Engineer: The target is ribosomal protein L30e from the 50S subunit of Nitrososphaerota: MKVLEKVIRDAVAADKYKSGVKEVLQSVKGTKLIIVSKSIDSADRAKLEEQAKAANVAVYEYHGTSVQLGKLCNKPFRITAIAIKSGTAAEIEAIMAEKEAAAAK

The starting binder is an antibody Fv: VH: QVQLQQSGPELVRPGVSVKISCKGSGYSFEEVTTHWVKQSHAESLEWIGVIVPFLDIDNYNQKFKDKATMTVDISSSTAYLELARLTSEDSAIYYCARQPLYKIKNEYWGQGTLVTVSS VL: DIVMTQTPKFLLVSAGDKVTITCKASQSIYAVLTWYQQKPGQSPKLLIYYASNRAAGVPDRFTGSGYGTDFTFTISTVQAEDLAVYFCQQSLNYPFTFGGGTKVEIK

Backbone model:
């Protein structure tokens, strides 16, 4: 299990998240990490990245589809974007280290 | 090229404070993570804490919470570690280490600052 | 605090030997483990991040592996310039913690 999956599952189980592009855009303040699926529309992604940058929130592109991201969140529906409201700064750094390690291979 | 320059060695008496500087070049200080590490001897590294100005975060190892204070001066790209009420147990080499936020493979270390506490 | 138990404490080897160092974490740290090299008179240098990924410019003879609690660092054919103290560090949970170090000397 990766740190990303642990952080997502803990946040969903604790109801410390917002899912959906509109819901994420409305709640960027106080968000620890924004996760987007590869299937996100480019205009929506640009909006999320712009607001996330303004709020100093990292945006993580999940390697799977919106269906796969929904499954990871234990939801029977697609999730295109999710805002994670829990997790420590160390855990977010660890998630980014996982991404950096994957990119190096 | 990123360079981290720490202030020079300190020889001080017990009970005083010292303030160690760590000046970076080549990166915006706002977007870096700075760690402080104590080395008491060749086989003893201890993490003192981390400061991330971009996220308005700091975190101290509880062991050092009453001993160490981390601050930053963004305009000069300089991080500081202040050590209070020094004793002989505080004699060590103190390192700063930095990485760009979320880019661990680009981690750099300062040369270290020797602090010697003598009577 | 996560305790990192590093073994062995000391190795005396010949050039060309294989060096193996282990770290055990007191609880799972996934793969969030870093290996550092500290040559005499120098600051620590990052060799391996995320358990198995070499930093830029690190020779192929340095490898890392492991997941969860048990981690291994290997120098496949040690060279004279590898004389150093090696440390592991976990960075999943605050406070970050180091292993006790392994001093590697070359005959």

Where does it sit?

Analyst: Mainly along the target's C-terminal helix, from A90 to A101, also reaching the N-terminus and a loop bearing N56 and A58. Target residues have no prefix, while H: and L: mark the heavy and light chains, each numbered sequentially. All structures and binding effects here are computed, not measured.

Engineer: The first round changes Y to F at H:102, K to G at H:105 and Y to I at L:94. Would that be a step backward?

Analyst: Yes, predicted binding worsens sharply. Originally, H:Y102 nestles against A58, I92, E93 and M96, H:K105 meets E100, and L:Y94 covers A90. The variant cannot be placed reliably, and no single change can be blamed.

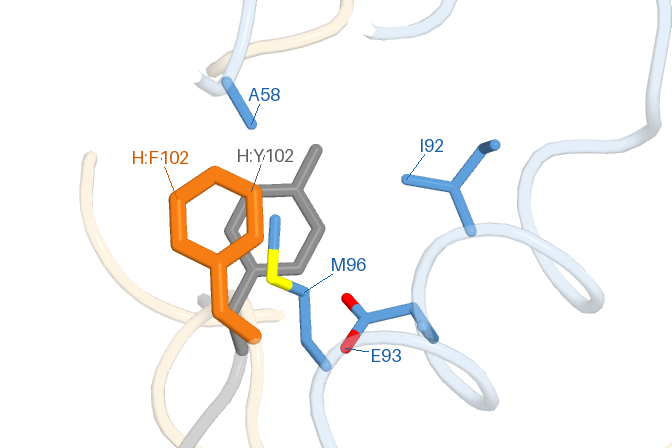
Y to F at H:102 is overlaid on the parent's pose, with the old side chain gray, the new one orange, and target A58, I92, E93 and M96 blue. Throughout, dashed lines are the polar contacts of just the one model drawn; the text counts only contacts that most of the models share.

Engineer: Would you expect Y to K at L:94 to loosen the hold?

Analyst: Yes, the modelled hold loosens greatly. No dependable pose emerges, but a flexible, charged lysine is plausibly a poor substitute for a ring over A90's methyl group.

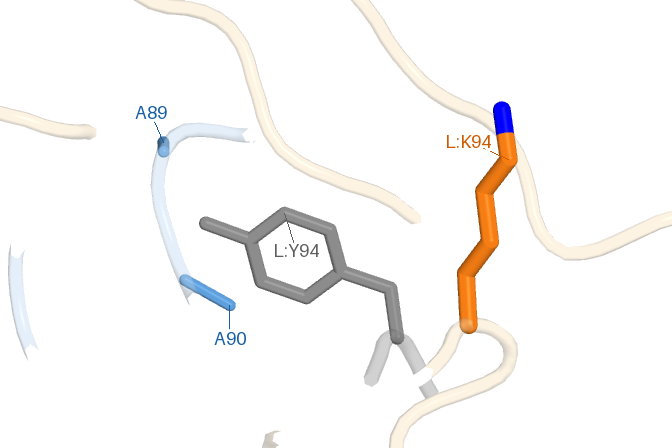
Y to K at L:94 is shown beside target A89 and A90.

Engineer: Could Y to N at L:30, S to A at L:91 and L to I at L:92 weaken the interaction?

Analyst: Yes, it likely weakens it severely. L:Y30 spans M1, K2, V3 and K6, L:S91 grazes A90, and L:L92 rests against V3. Losing the broad ring may matter, but the changes come together and the new placement is uncertain.

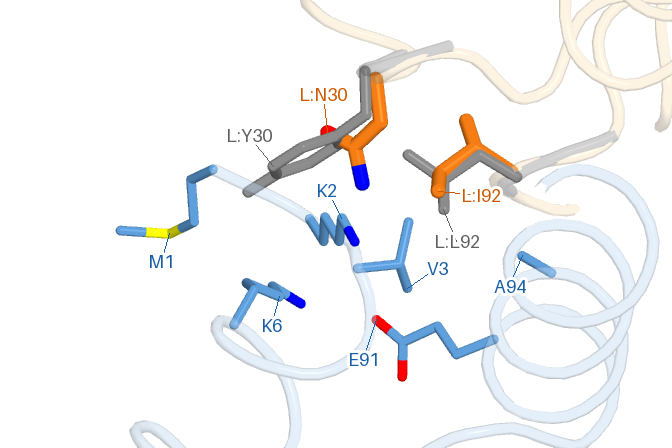
Y to N at L:30 and L to I at L:92 are overlaid on the parent's pose near target M1, K2, V3 and K6.

Engineer: Is binding diminished with Y to Q at L:49, S to K at L:52 and Y to R at L:94?

Analyst: Yes, greatly, in the prediction. The tyrosines cover A101 and A90 respectively, while L:S52 brushes K105. Polar replacements may suit those alanines poorly, though there is no trustworthy pose to confirm it.

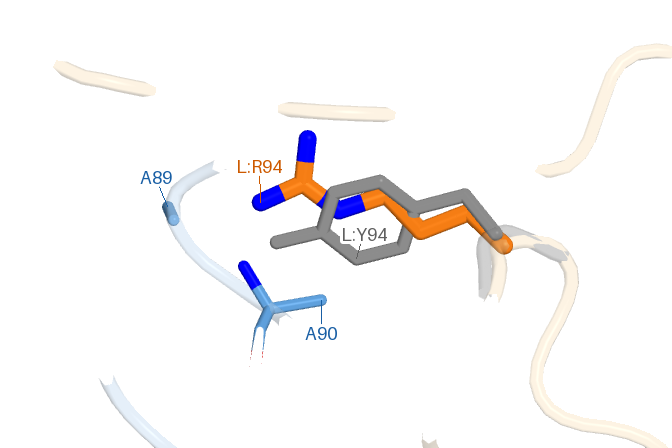
Y to R at L:94 is overlaid on the parent's pose beside target A89 and A90.

Engineer: Would F to K at H:54, Q to S at H:99 and K to S at H:103 set the binder back?

Analyst: Yes, computed binding is far worse. H:K54 still meets N56 but lacks the backbone hydrogen bond, H:S99 gives up a faint contact with E93, and position H:103 still skims E100. The binder shifts, costing H:Y102 its packing against I92 and E93, and H:I104 its backbone hydrogen bond to E100. That wider disruption may explain the drop.

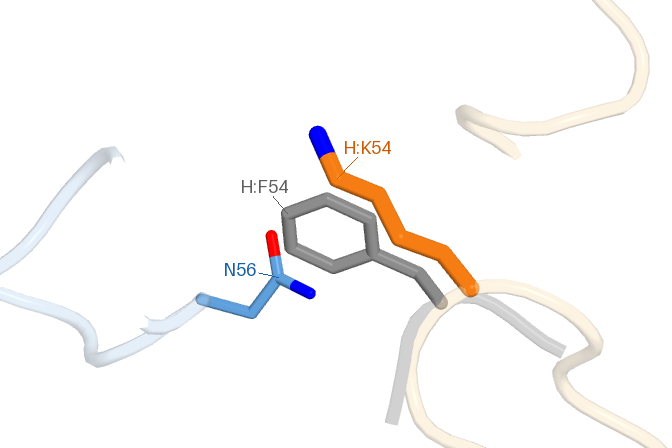
F to K at H:54 is shown with target N56.

Engineer: Would you expect K to Y at H:103 alone to loosen the hold?

Analyst: Yes, it should loosen greatly, and no reliable pose remains. The lysine only brushes E100, so contacts hardly explain it. Lost charge attraction or a ring crowding the loop are possibilities.

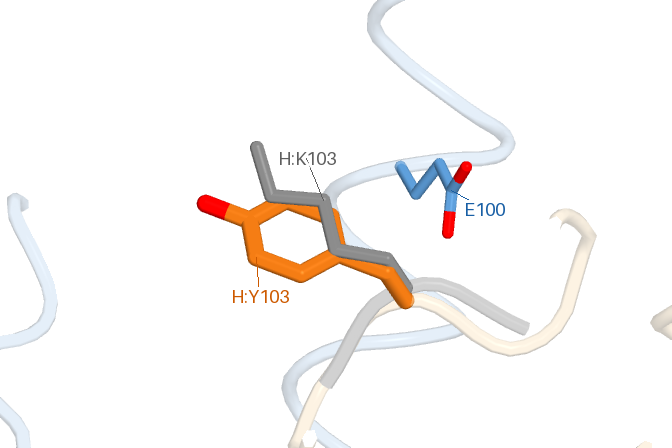
K to Y at H:103 is shown with target E100.

Engineer: Could F to E at H:54, Y to L at H:102 and Y to L at L:30 weaken the interaction?

Analyst: Yes, a large loss is expected. This removes the rings lying against N56, the patch around M96 and the N-terminus. Their combined surface is probably hard to replace, although the variant's own contacts are unresolved.

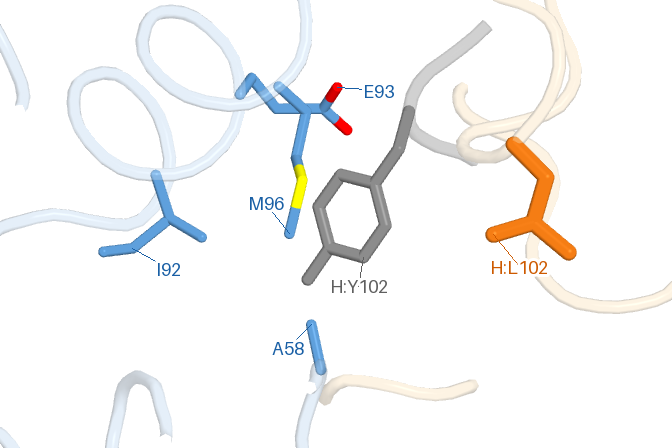
Y to L at H:102 is overlaid on the parent's pose among target A58, I92, E93 and M96.

Engineer: Is binding diminished with just Y to F at H:102?

Analyst: Yes, predicted binding is diminished. Phenylalanine keeps the same packing partners and the backbone hydrogen bond to E93. The hydroxyl apparently contributes something these contacts don't reveal.

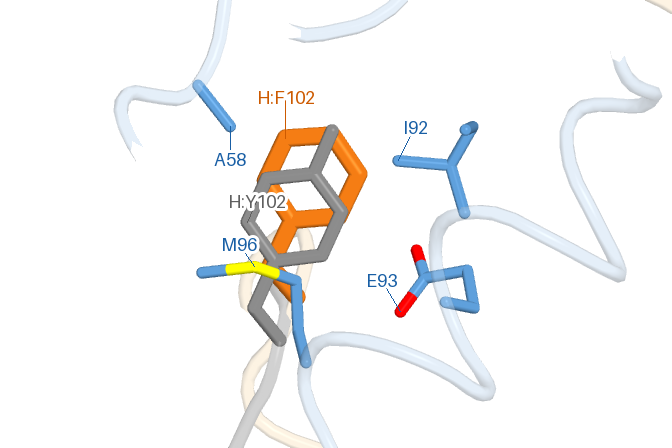
Y to F at H:102 is shown among target A58, I92, E93 and M96.

Engineer: Would F to K at H:54 by itself be a step backward?

Analyst: No, it is a predicted step forward, and this becomes the parent sequence. Lysine preserves both the packing and the backbone hydrogen bond with N56, so no new contact there accounts for it. It may suit that polar loop better. The fifth round's loss therefore seems to involve the accompanying serines.

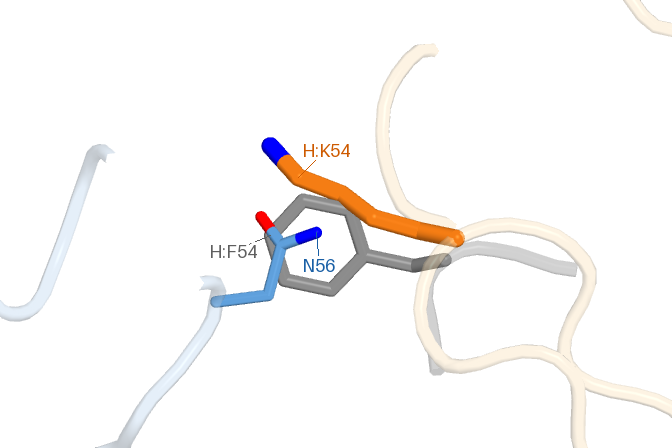
F to K at H:54 is shown beside target N56.

Engineer: On that parent, would you expect Y to D at L:30 to loosen the hold?

Analyst: Yes, the computed hold is far looser, with no credible placement. Aspartate might seem a match for K2 and K6, but it is probably too short to replace a ring that also covers M1 and V3.

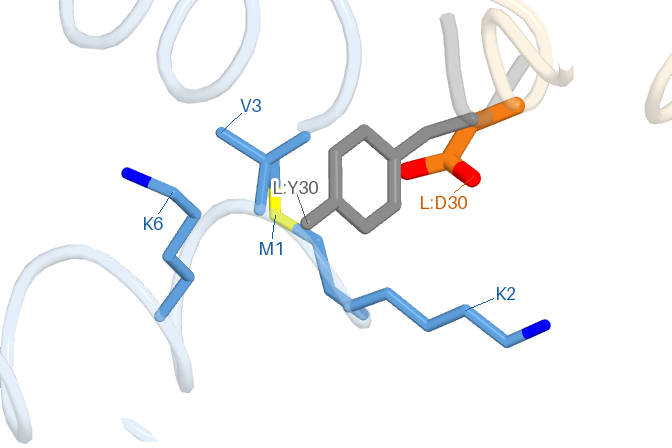
Y to D at L:30 is shown with target M1, K2, V3 and K6.

Engineer: Could V to R at L:32 weaken the interaction?

Analyst: Yes, it likely weakens it drastically. Valine fits against little A94, where a long, charged arginine may find no room. That is an inference, since the variant's pose is unsettled.

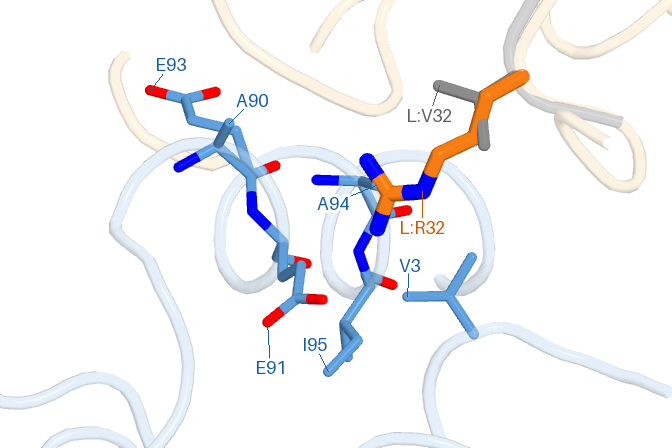
V to R at L:32 is overlaid on the parent's pose near target A90, E91, E93 and A94.

Engineer: With H:K54 in place, is binding diminished by Y to F at H:102?

Analyst: Yes, modelled binding falls again. The ring keeps its neighbours, while L:Y49 loses a contact it has with E100 in this parent. Tyrosine is preferred in both backgrounds, for no clear local reason.

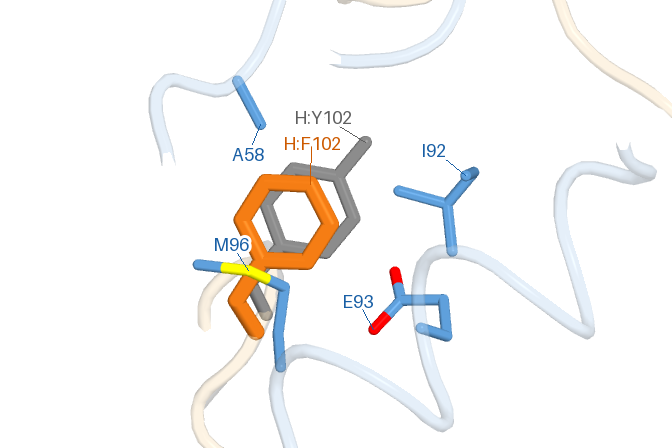
Y to F at H:102 is shown against target A58, I92, E93 and M96.

Engineer: Would K to N at H:103, I to K at H:104 and Y to L at L:50 be a step backward?

Analyst: Yes, binding is predicted to worsen. H:N103 still skims E100. H:K104 only grazes A97, where isoleucine packs, and loses the backbone hydrogen bond to E100. L:L50 meets A97 and E98 but gives up A101 and the hydrogen bond to E98. H:Y102 also leaves I92, and H:K105 and L:Y49 leave E100, suggesting a poorer fit along the helix.

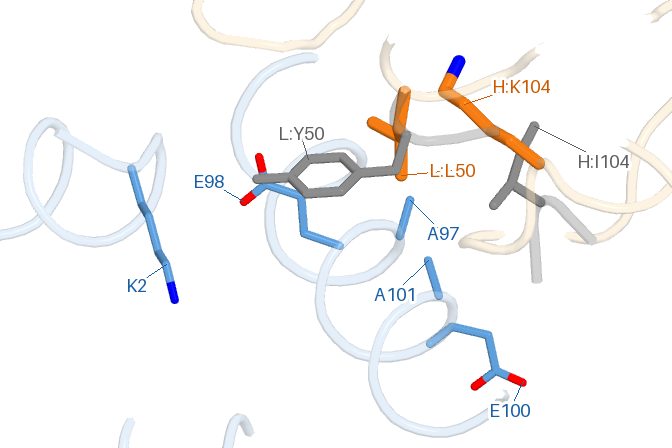
Y to L at L:50 and I to K at H:104 are shown with target A97, E98, E100 and A101.

Engineer: Would you expect Q to H at H:99, P to K at H:100 and I to F at H:104 to loosen the hold?

Analyst: No, it should tighten, and all three enter the parent sequence. H:F104 keeps the A97 contact and the backbone hydrogen bond to E100 while extending over E93 and M96. Position H:99 still just brushes E93, H:100 still has no stable contact, and H:K105 comes off E100. The larger ring is a plausible source of the gain, but no variant isolates it.

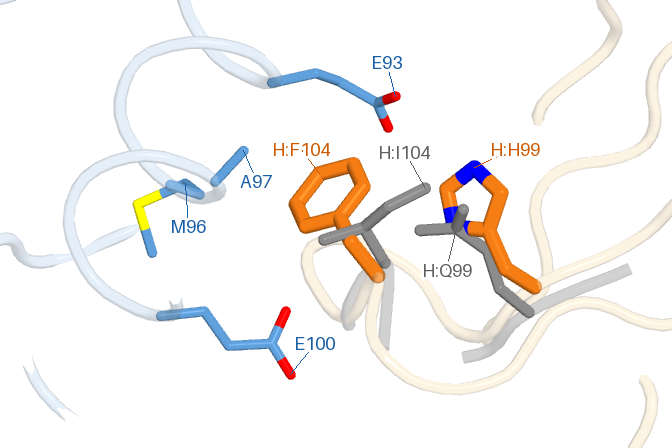
I to F at H:104 and Q to H at H:99 are shown with target E93, M96, A97 and E100.

Engineer: Could V to S at L:32, Y to F at L:50 and L to I at L:92 weaken the interaction?

Analyst: Yes, the predicted loss is large. L:S32 scarcely reaches A94, and L:F50 keeps its packing but has no hydroxyl to bond with E98. L:Y94 also loses the parent's hydrogen bond to the A90 backbone. L:I92 retains V3 and adds E91, apparently too little compensation.

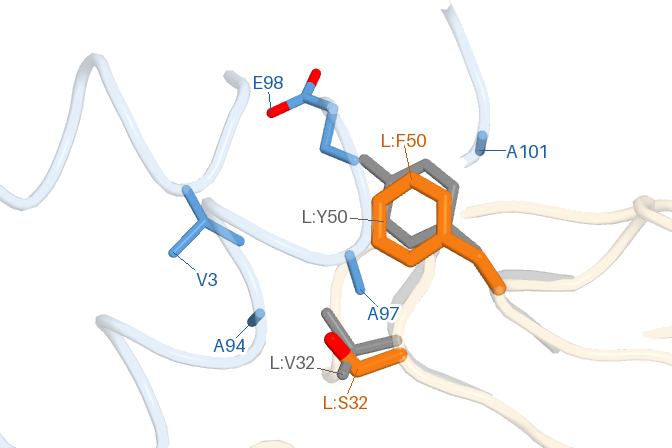
Y to F at L:50 and V to S at L:32 are shown with target A94, A97, E98 and A101.

Engineer: Is binding diminished with D to I at H:58?

Analyst: No, it is expected to stay about the same, and the parent sequence is kept. Neither residue makes lasting contact with the target, which probably explains the indifference.

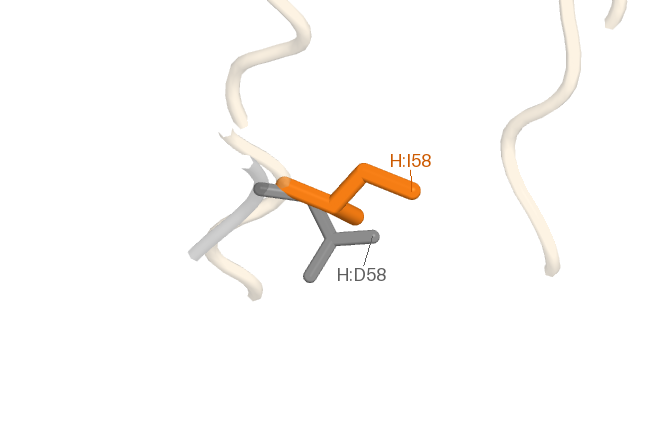
D to I at H:58 is shown with no target residue close enough to draw.

Engineer: Which design comes out best overall?

Analyst: The one carrying F to K at H:54, Q to H at H:99, P to K at H:100 and I to F at H:104. Its predicted binding is far better than the starting design's, and its interface is confidently modelled: VH: QVQLQQSGPELVRPGVSVKISCKGSGYSFEEVTTHWVKQSHAESLEWIGVIVPKLDIDNYNQKFKDKATMTVDISSSTAYLELARLTSEDSAIYYCARHKLYKFKNEYWGQGTLVTVSS VL: DIVMTQTPKFLLVSAGDKVTITCKASQSIYAVLTWYQQKPGQSPKLLIYYASNRAAGVPDRFTGSGYGTDFTFTISTVQAEDLAVYFCQQSLNYPFTFGGGTKVEIK

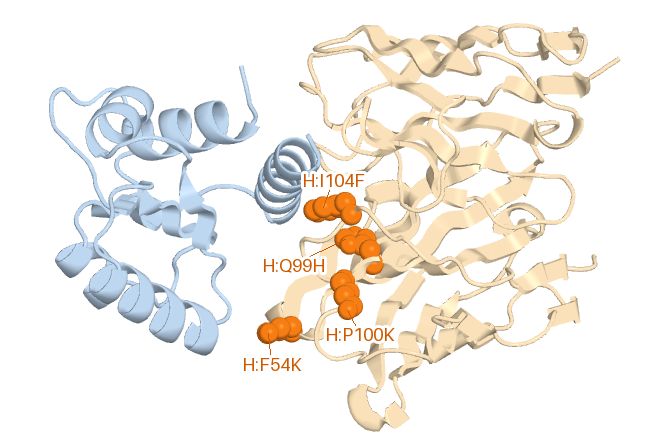
The whole complex shows the target in pale blue, the binder in pale orange and the changed side chains as orange spheres.

Engineer: What does this target want from a binder?

Analyst: The predictions favor aromatic rings along its alanine-rich helix: H:Y102 against I92 and M96, H:F104 over M96 and A97, L:Y49 and L:Y50 around A101, and L:Y94 and L:F96 at A90. Tyrosine at L:50 and L:94 also supplies hydrogen bonds, while H:F104 is supported only alongside H:H99 and H:K100. They also favor a broad tyrosine at L:30 over the N-terminus, compact valine at L:32 against A94, and lysine at H:54 beside N56.

They disfavor aspartate at L:30, arginine at L:32, lysine at L:94, tyrosine at H:103 and removing the hydroxyl of H:Y102. Although the site carries many charges, the modelled binding argues against trading close packing in the light chain for a charged side chain.